A binder to this site has to cover exposed tryptophan, phenylalanine and valine side chains while also accommodating the charged groups and bare backbone of the loops around them. The target was a bacterial AMP-activated protein kinase glycogen-binding domain-containing protein, and the binder was an antibody Fv. Every structure here was computed, and every statement about binding was drawn from those structures, with nothing measured.

Target sequence: MATHNAGKKKVVFSCKANPGDEVFIAGSFNDWEPAAIPLVDEKGDGNFQKTLFLPKGRHEYKFVINGVWSLDTSCPEWTSNGMGSLNSVIDVQ

Starting design: VH: EVKLQESGGGLVQPGGSLKLSCATSGFTFDEHAMYWVRQTPEKRLEWVAYISNDGDYTYYPDTVKGRFTISRDNAKNTLYLQMSRLKSEDTAMYYCARVLQYYFLDYWGQGTTVTVSS VL: DIVLTQSPSSLSASLGDTITITCHASQNVEQLLSWYQQKPGNIPKLLIYKTSTLQTGVPSRFSGSGSGTGFTLTISSLQPEDIATYYCQQGRYLSVTFGGGTKLEIK

The two are predicted to dock like this:
């Protein structure tokens, strides 16, 4: 049991991709490590999900799909990363 | 202090095998994905293998797929590269490298030389 | 694979000069580009990641800029210890690729 879940909020991330894809999430909360947090397509229909427990506040993230860093296009809020692309943002209440 | 040290290189005939090791210290090894990257005699840098933090996801370029196997022992803080059916084109200095973020490589080992020659 | 084309392939400059090295990516890599320095006989050393972020311990006379497909490494106030080959590397794709290198000499 991770002692770091105290004071954190449950957040469910979803990513639509192709069945058989390898999908990860990375962001400010894990220092952008590309393959540390896999998402699971439990039904095999391309709906990948992962539950994280995150501290309150703003977090930036992306998905890594088949080794390619990608924006979460389903996220309602984006922020410029100064590179001509957007990171997805979640503000954990 | 972060340290990476490769070993196991040497002279081998075409078709031969070698196993490289990379001993690591000074950081939490199982929190980092790792690469093997080689530098050819022409000084070109090329990735040859990638492994995730826990070892569950491995990837290779087509040039070595099926011949090279990356693995890790997180209890021993050691990364490995098993090389088989070696070709003259595999002659290079082999580095292990730590992933910083995204796919950037912040610490590189000292390298171990592999020479494939008849 | 993403092809990175560095220019020039070699460069000769004087102490105190400001020099620039360019790296062109065959596809959009956003700002996920790094620069490495390899001094003669030594291993590669990370200088800059995410286009413009200096790695710890790198002198501020090194700087990077660019986005998408075009990137620049700038070295101001050139010093004798800057003799090296410089490589760019894209970090958007797991199948990382490196530029062909730029060999810097001090005349």
């Amino acid at each position: 049991m991770a002692t770091h879940n105290a004071g954190k909020k449950k957040v469910v991330f979803s990513c639509k991709a192709n069945p058989g894809d390898e999908v990860f999430i990375a962001g400010s909360f894990n220092d952008w490590e590309p393959a540390a947090i896999p998402l699971v397509d439990e039904k095999g229909d391309g709906n990948f999900q992962k539950t994280l427990f995150l501290p309150k506040g703003r977090h930036e993230y992306k998905f890594v799909i088949n080794g390619v860093w990608s924006l979460d296009t389903s996220c309602p809020e984006w922020t410029s990363n100064g590179m001509g692309s957007l990171n997805s943002v979640i503000d954990v209440q | 202090e972060v340290k990476l040290q490769e070993s196991g290189g040497g002279l081998v005939q075409p078709g031969g095998s070698l196993k490289l090791s990379c001993a690591t210290s000074g950081f939490t090894f199982d929190e980092h994905a790792m690469y093997w990257v080689r530098q050819t005699p022409e000084k070109r840098l090329e990735w040859v293998a990638y492994i995730s933090n826990d070892g569950d996801y491995t990837y290779y370029p087509d040039t070595v797929k099926g011949r090279f196997t990356i693995s890790r022992d997180n209890a021993k803080n050691t990364l490995y590269l098993q090389m088989s059916r070696l070709k003259s084109e595999d002659t290079a200095m082999y580095y292990c490298a730590r992933v910083l973020q995204y796919y950037f490589l912040d610490y590189w080992g000292q390298g171990t030389t592999v020479t494939v020659s008849s | 694979d993403i092809v990175l084309t560095q220019s020039p392939s070699s460069l000769s400059a004087s102490l105190g000069d400001t020099i620039t090295i360019t790296c062109h990516a065959s596809q959009n890599v956003e700002q996920l580009l790094s620069w490495y320095q390899q001094k003669p006989g030594n291993i590669p050393k990370l200088l800059i990641y995410k286009t413009s972020t200096l790695q710890t311990g790198v002198p501020s006379r090194f700087s990077g800029s660019g986005s998408g497909t075009g990137f620049t490494l700038t070295i101001s106030s050139l010093q004798p210890e800057d003799i090296a080959t410089y490589y760019c590397q894209q970090g958007r794709y797991l199948s990382v690729t490196f530029g062909g290198g730029t060999k810097l000499e001090i005349k």

Residues are numbered sequentially along each chain, not by an antibody scheme. Those marked heavy or light belong to the binder, and all others to the target.

The first design combined heavy D54L and Q101E with light Q31M and S95R. Heavy Gln101 had rested against Trp32, and light Gln31 had hydrogen-bonded to the Gly82 backbone, while heavy Asp54 and light Ser95 had no consistent contact. It ranked far worse than the starting design. No reliable complex was predicted, so the loss could not be traced to any one mutation.

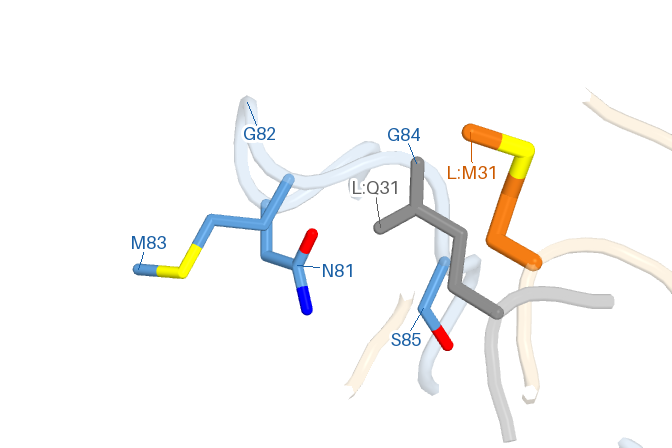
Light Q31M beside target residues Asn81 to Ser85, with the old side chain in gray, the new one in orange and the target in blue. The close-ups each come from a single predicted structure, whose polar contacts are dashed; the text follows the consensus of the predictions, so the two can differ.

Heavy E31R reversed the charge of a CDR-H1 residue that had only grazed Glu33. Predicted binding was essentially unchanged. The arginine formed a salt bridge with the target's Asp31, but the backbone hydrogen bond between heavy Tyr102 and Trp32 disappeared, as did the contact of heavy Val99 with Pro34. Gains and losses may have cancelled, and the starting design was kept.

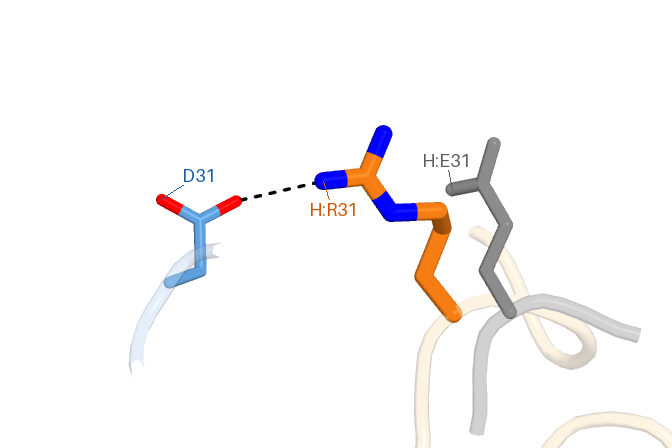
Heavy E31R with the target's Asp31.

Heavy Y103S removed a CDR-H3 ring that had lain against Pro34, Gly67 and Trp69 and hydrogen-bonded to the Gly67 backbone. The design ranked about level with the start and was not adopted. The serine hardly reached Trp69, but heavy Tyr50 and light Leu94 now met Pro34, which may have compensated for the missing ring.

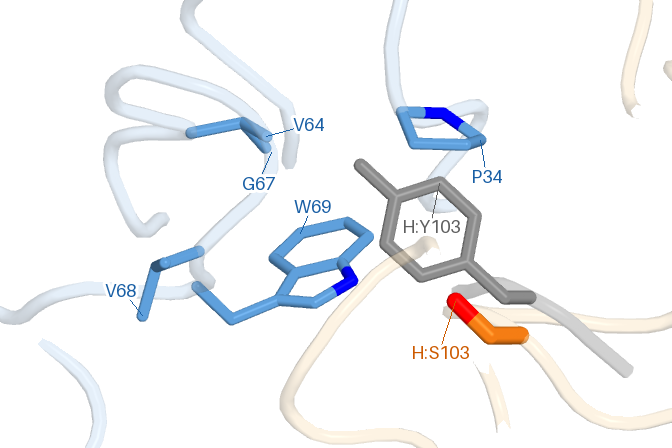
Heavy Y103S with Pro34, Val64 and Gly67 to Trp69 of the target.

The next design carried heavy Y50G and Y59A with light E30Q and Q31F. Heavy Tyr50 had brushed Pro34 and Ala35, and heavy Tyr59 had hydrogen-bonded to Glu22. Light Glu30 had paired with Lys62 and Ser85, and light Gln31 with the Gly82 backbone. The result was a large predicted loss, with no dependable binding pose. Removing two rings and the charge facing Lys62 plausibly cost too much at once.

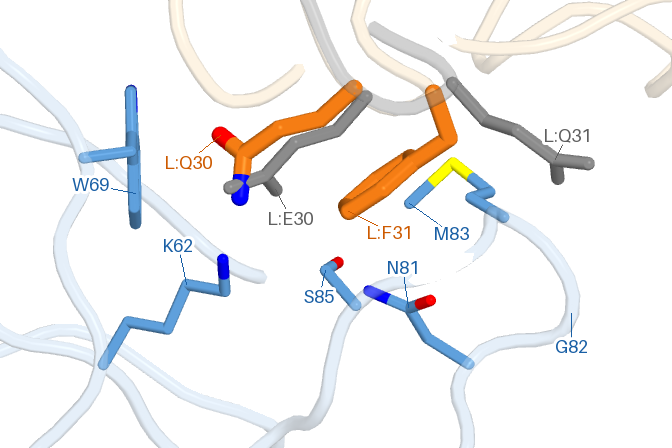
Light E30Q and Q31F, overlaid on the earlier pose, near target residues including Lys62, Gly82 and Ser85.

Heavy Q101V and light L94Y replaced the glutamine on Trp32 and a CDR-L3 leucine that lay against Gly67 and shared a backbone hydrogen bond with it. By the model, this design was far less likely to bind, and its position on the target was uncertain. A tyrosine may have fitted poorly so close to the target backbone, although the valine could equally have been responsible.

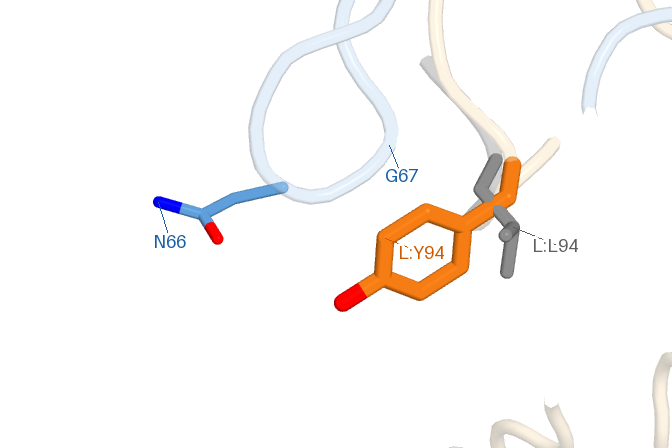
Light L94Y, overlaid on the earlier pose, beside the target's Asn66 and Gly67.

Heavy D106G altered a residue at the base of CDR-H3 that made no lasting contact with the target. Predicted affinity was much higher, and this became the best design so far. The glycine also stayed clear of the target. Light Arg92 gained a contact with Val68, heavy Tyr103 lost its hydrogen bond to Gly67, and light Gln31 moved from Gly82 to Met83. These shifts did not explain so large a gain. Glycine may have let the loop settle differently, or removing a negative charge may have suited this acidic site.

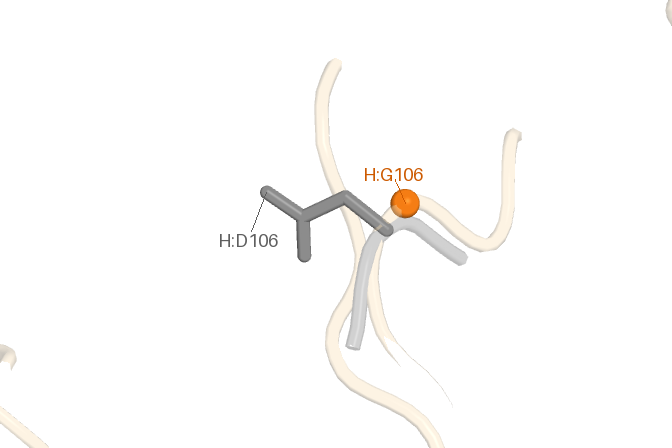
Heavy D106G, with no target residue near enough to be shown.

On that background, heavy Y50P and Y59R were combined with light R92H and Y93K. Heavy Tyr50 had been at the edge of Pro34 and Ala35, and heavy Tyr59 had bonded to Glu22. Both light residues had touched Val68, and light Arg92 had also hydrogen-bonded to the Trp69 backbone. Predicted binding was sharply reduced, and the model could not place the antibody with confidence. A proline within a strand and a lysine beside nonpolar Val68 were both possible causes.

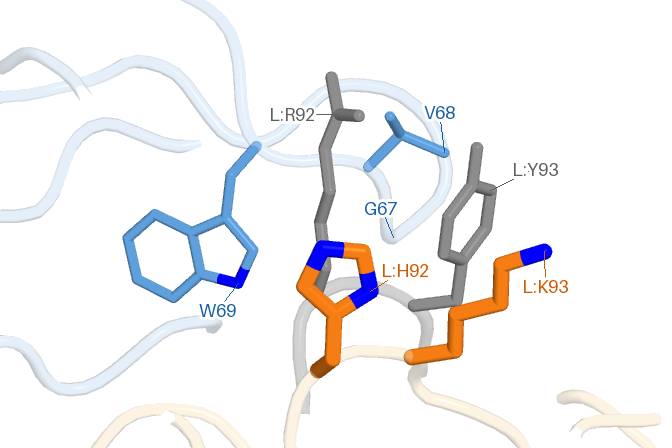
Light R92H and Y93K with the target's Gly67, Val68 and Trp69.

Heavy S52N and light Q31G changed a serine just within reach of Ala35 and a glutamine that lay on Met83 and Gly84, bonded to the Met83 backbone. The ranking scarcely moved, and neither mutation was retained. Heavy Asn52 hydrogen-bonded to the Ala35 backbone, while light Gly31 gave up most of its contact and light Leu32 reached Met83 instead. One backbone bond had apparently been traded for another.

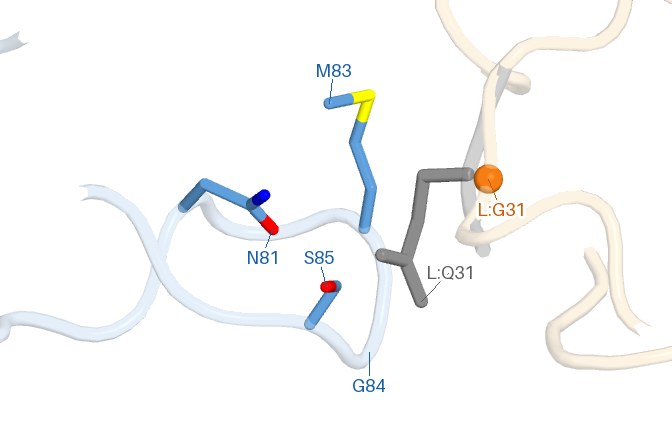
Light Q31G with the target's Asn81, Met83, Gly84 and Ser85.

Heavy S52N was then paired with light R92F, replacing the serine near Ala35 and the arginine that touched Val68 and bonded to the Trp69 backbone. This design ranked far below the best design so far. The asparagine made no hydrogen bond this time, and the phenylalanine only skimmed Gly67 and Trp69. In this pose, the arginine's interactions seemed to have been lost with little in return.

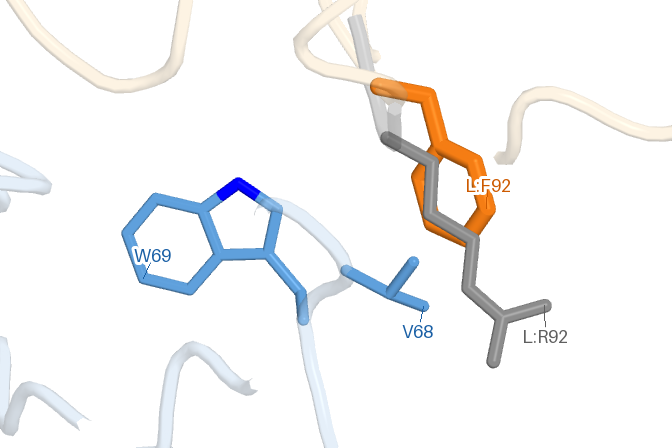
Light R92F beside the target's Val68 and Trp69.

Another design combined heavy A33K, L100V and Y102R with light L94E. Heavy Ala33 had bonded through its backbone to Glu33, and heavy Leu100 had grazed Asp31. Heavy Tyr102 had contacted both Trp32 and Trp69, with a backbone bond to the former, and light Leu94 had lain on Gly67. Predicted affinity was much lower, and no credible complex emerged. Placing three charged side chains at close contacts probably carried a high desolvation cost, though none was tested alone.

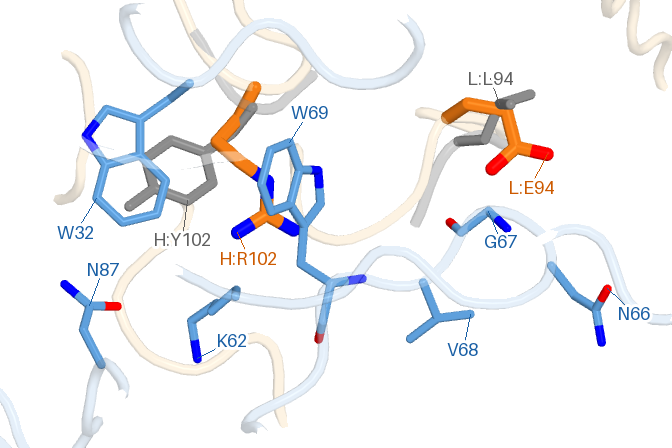
Heavy Y102R and light L94E, overlaid on the earlier pose, near target residues including Trp32, Gly67 and Trp69.

Heavy S52N and Y103F changed the serine near Ala35 and removed the hydroxyl from the ring on Pro34, Gly67 and Trp69. The model rated the pair much less likely to bind and gave no trustworthy pose. The earlier contacts offered no explanation for such a response to two conservative mutations.

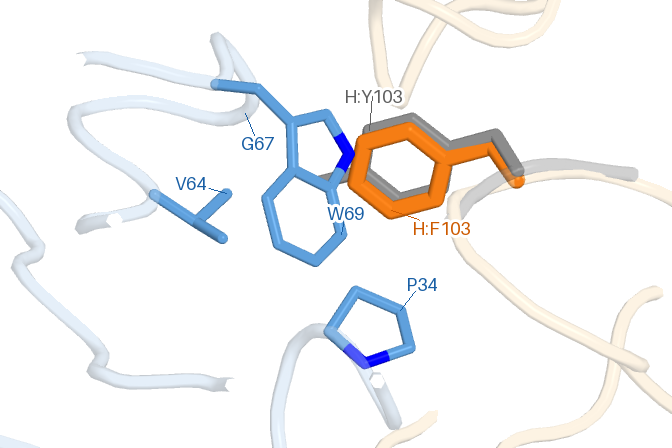
Heavy Y103F with the target's Pro34, Val64, Gly67 and Trp69.

Heavy A33G and light Q31G removed the side chains of the alanine whose backbone bonded to Glu33 and the glutamine on Met83 and Gly84. Predicted binding was improved, and both mutations were carried forward. Heavy Gly33 kept the backbone bond, light Leu32 and Lys50 closed on Met83, and heavy Tyr103 recovered its bond to Gly67. The smaller residues may have allowed a closer approach. Because light Q31G had earlier been part of a neutral pair, the credit could not be divided.

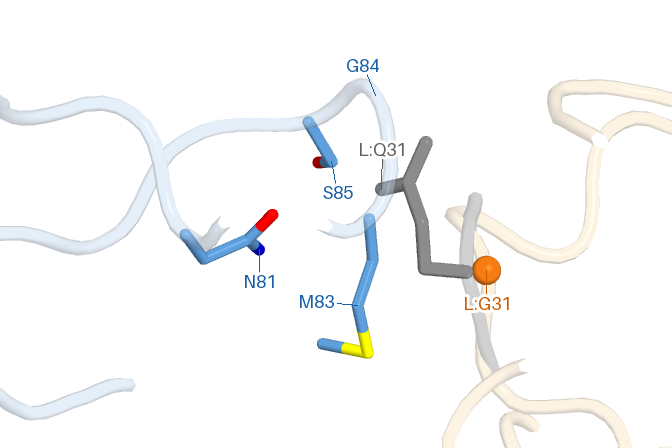
Light Q31G near the target's Asn81 and Met83 to Ser85.

Heavy Y59K and Y103T were next introduced with light R92L and L94Y. The original residues had engaged, respectively, Glu22, the Pro34–Gly67–Trp69 patch, Val68 and Trp69, and Gly67. A large predicted loss followed. Heavy Lys59 formed a salt bridge with Glu22, but heavy Thr103 lost touch with the target, light Leu92 made only glancing contact, and light Tyr94 lacked the backbone bond to Gly67. The new ion pair apparently could not offset a loosened grip around Gly67 and Trp69.

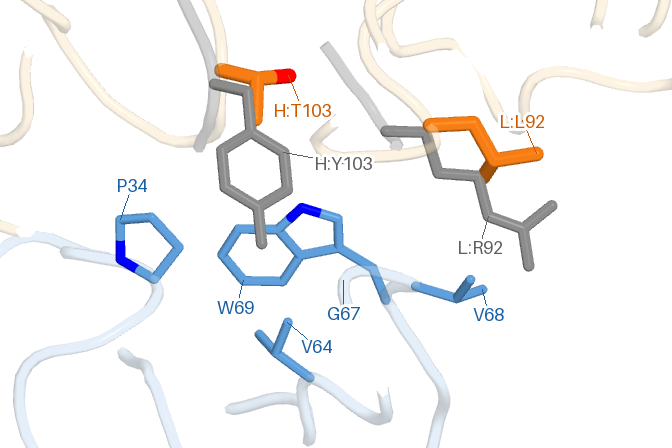
Heavy Y103T and light R92L with the target's Pro34, Val64 and Gly67 to Trp69.

Heavy Y50I and light L94A shortened the side chains resting on Ala35 and Gly67. The design ranked much worse than the best design so far. The alanine preserved the Gly67 contact and backbone bond, but the isoleucine no longer reached the target. The salt bridge from light Glu30 to Lys62 and the contact of heavy Val99 with Pro34 were also lost. Together with new heavy-chain contacts at Phe24, Glu33 and Ala35, this suggested that the antibody had shifted on the site.

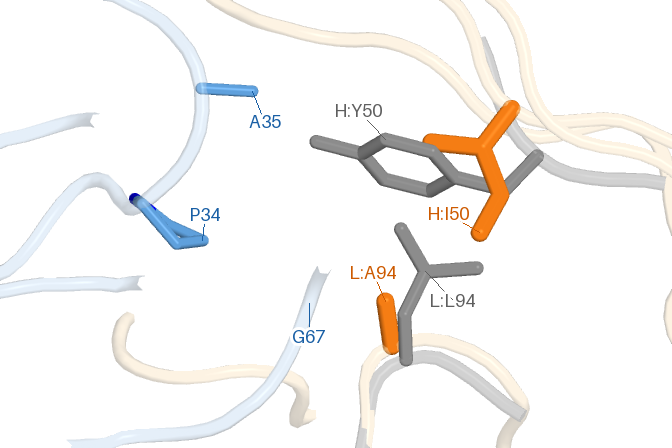
Light L94A and heavy Y50I with the target's Pro34, Ala35 and Gly67.

Heavy S52N, Y59K and Y103F were then combined with light R92F. These replaced the serine near Ala35, the tyrosine bonded to Glu22, the tyrosine on Pro34, Gly67 and Trp69, and the arginine on Val68 and Trp69. This gave a predicted gain and became the best design so far. Heavy Asn52 bonded to the Ala35 backbone, and heavy Lys59 formed a salt bridge with Glu22, which also gained a hydrogen bond from heavy Tyr57. Heavy Phe103 lay against Pro34, Val64 and Trp69, and light Phe92 against Val68 and Trp69. Each mutation had previously appeared in a design with a large predicted loss, so the benefit probably depended on the combination or on the two glycines adopted earlier.

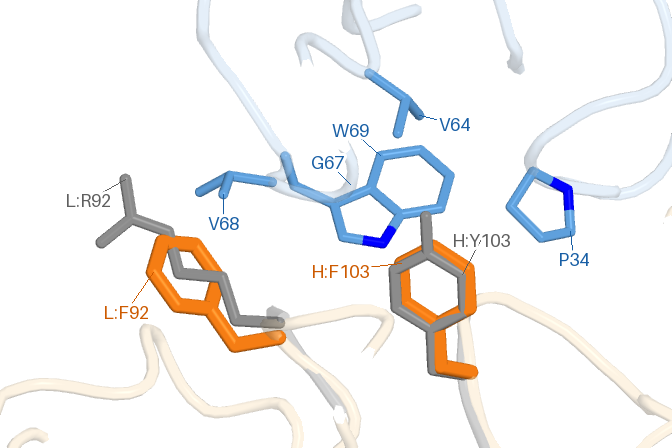
Heavy Y103F and light R92F with the target's Pro34, Val64 and Gly67 to Trp69.

Heavy Y102P replaced the ring that touched Trp32 and Trp69, at a position whose backbone bonded to Trp32. Predicted binding was greatly reduced, and no pose could be assigned with confidence. Proline lacks both an aromatic face and a backbone NH, and it restricts loop geometry, any of which could have accounted for the loss.

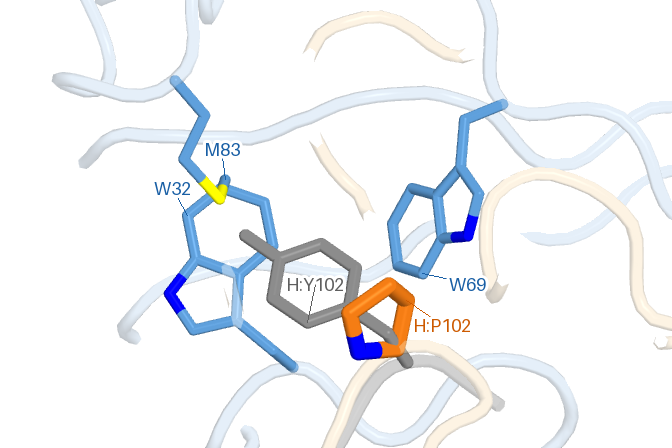
Heavy Y102P with the target's Trp32, Trp69 and Met83.

The best design overall therefore carried heavy A33G, S52N, Y59K, Y103F and D106G with light Q31G and R92F. It ranked far better than the starting design, and its interface was predicted with confidence.

Final design: VH: EVKLQESGGGLVQPGGSLKLSCATSGFTFDEHGMYWVRQTPEKRLEWVAYINNDGDYTKYPDTVKGRFTISRDNAKNTLYLQMSRLKSEDTAMYYCARVLQYFFLGYWGQGTTVTVSS VL: DIVLTQSPSSLSASLGDTITITCHASQNVEGLLSWYQQKPGNIPKLLIYKTSTLQTGVPSRFSGSGSGTGFTLTISSLQPEDIATYYCQQGFYLSVTFGGGTKLEIK

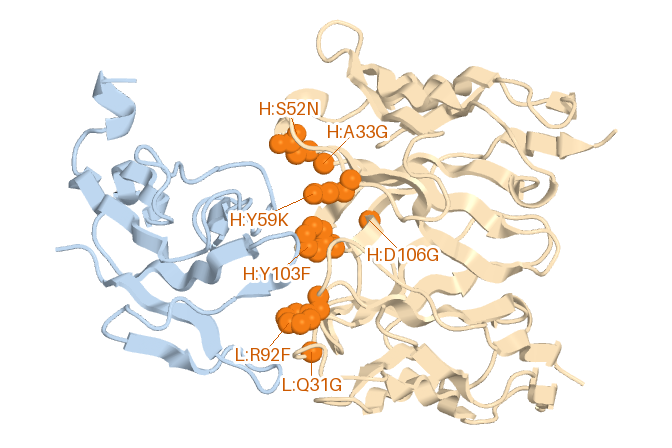
The final complex, with the target in pale blue, the binder in pale orange and the side chains that differ from the start as orange spheres.

Taken together, the predictions favored an aromatic center built around Trp32, Val68 and Trp69. Heavy Tyr102 spanned both tryptophans, while light Phe92, Tyr93 and Leu32 covered Val68 and Trp69. Heavy Phe103 extended this patch to Pro34 and Val64, although serine was tolerated there in the starting design. At the edges, the best design matched charges, with heavy Lys59 facing Glu22 and light Glu30 facing Lys62, and it met exposed backbone through heavy Asn52, heavy Tyr102 and light Leu94. Glycine was favored at heavy 106, away from the target, and as a pair at heavy 33 and light 31.

The predictions argued most directly against proline at heavy 102. Every design that replaced heavy Tyr50, heavy Gln101 or light Leu94 also ranked far worse, though always with other mutations present. An added salt bridge was not enough for a predicted gain when packing and backbone bonds were lost elsewhere, and the same mutation could fare very differently depending on what accompanied it.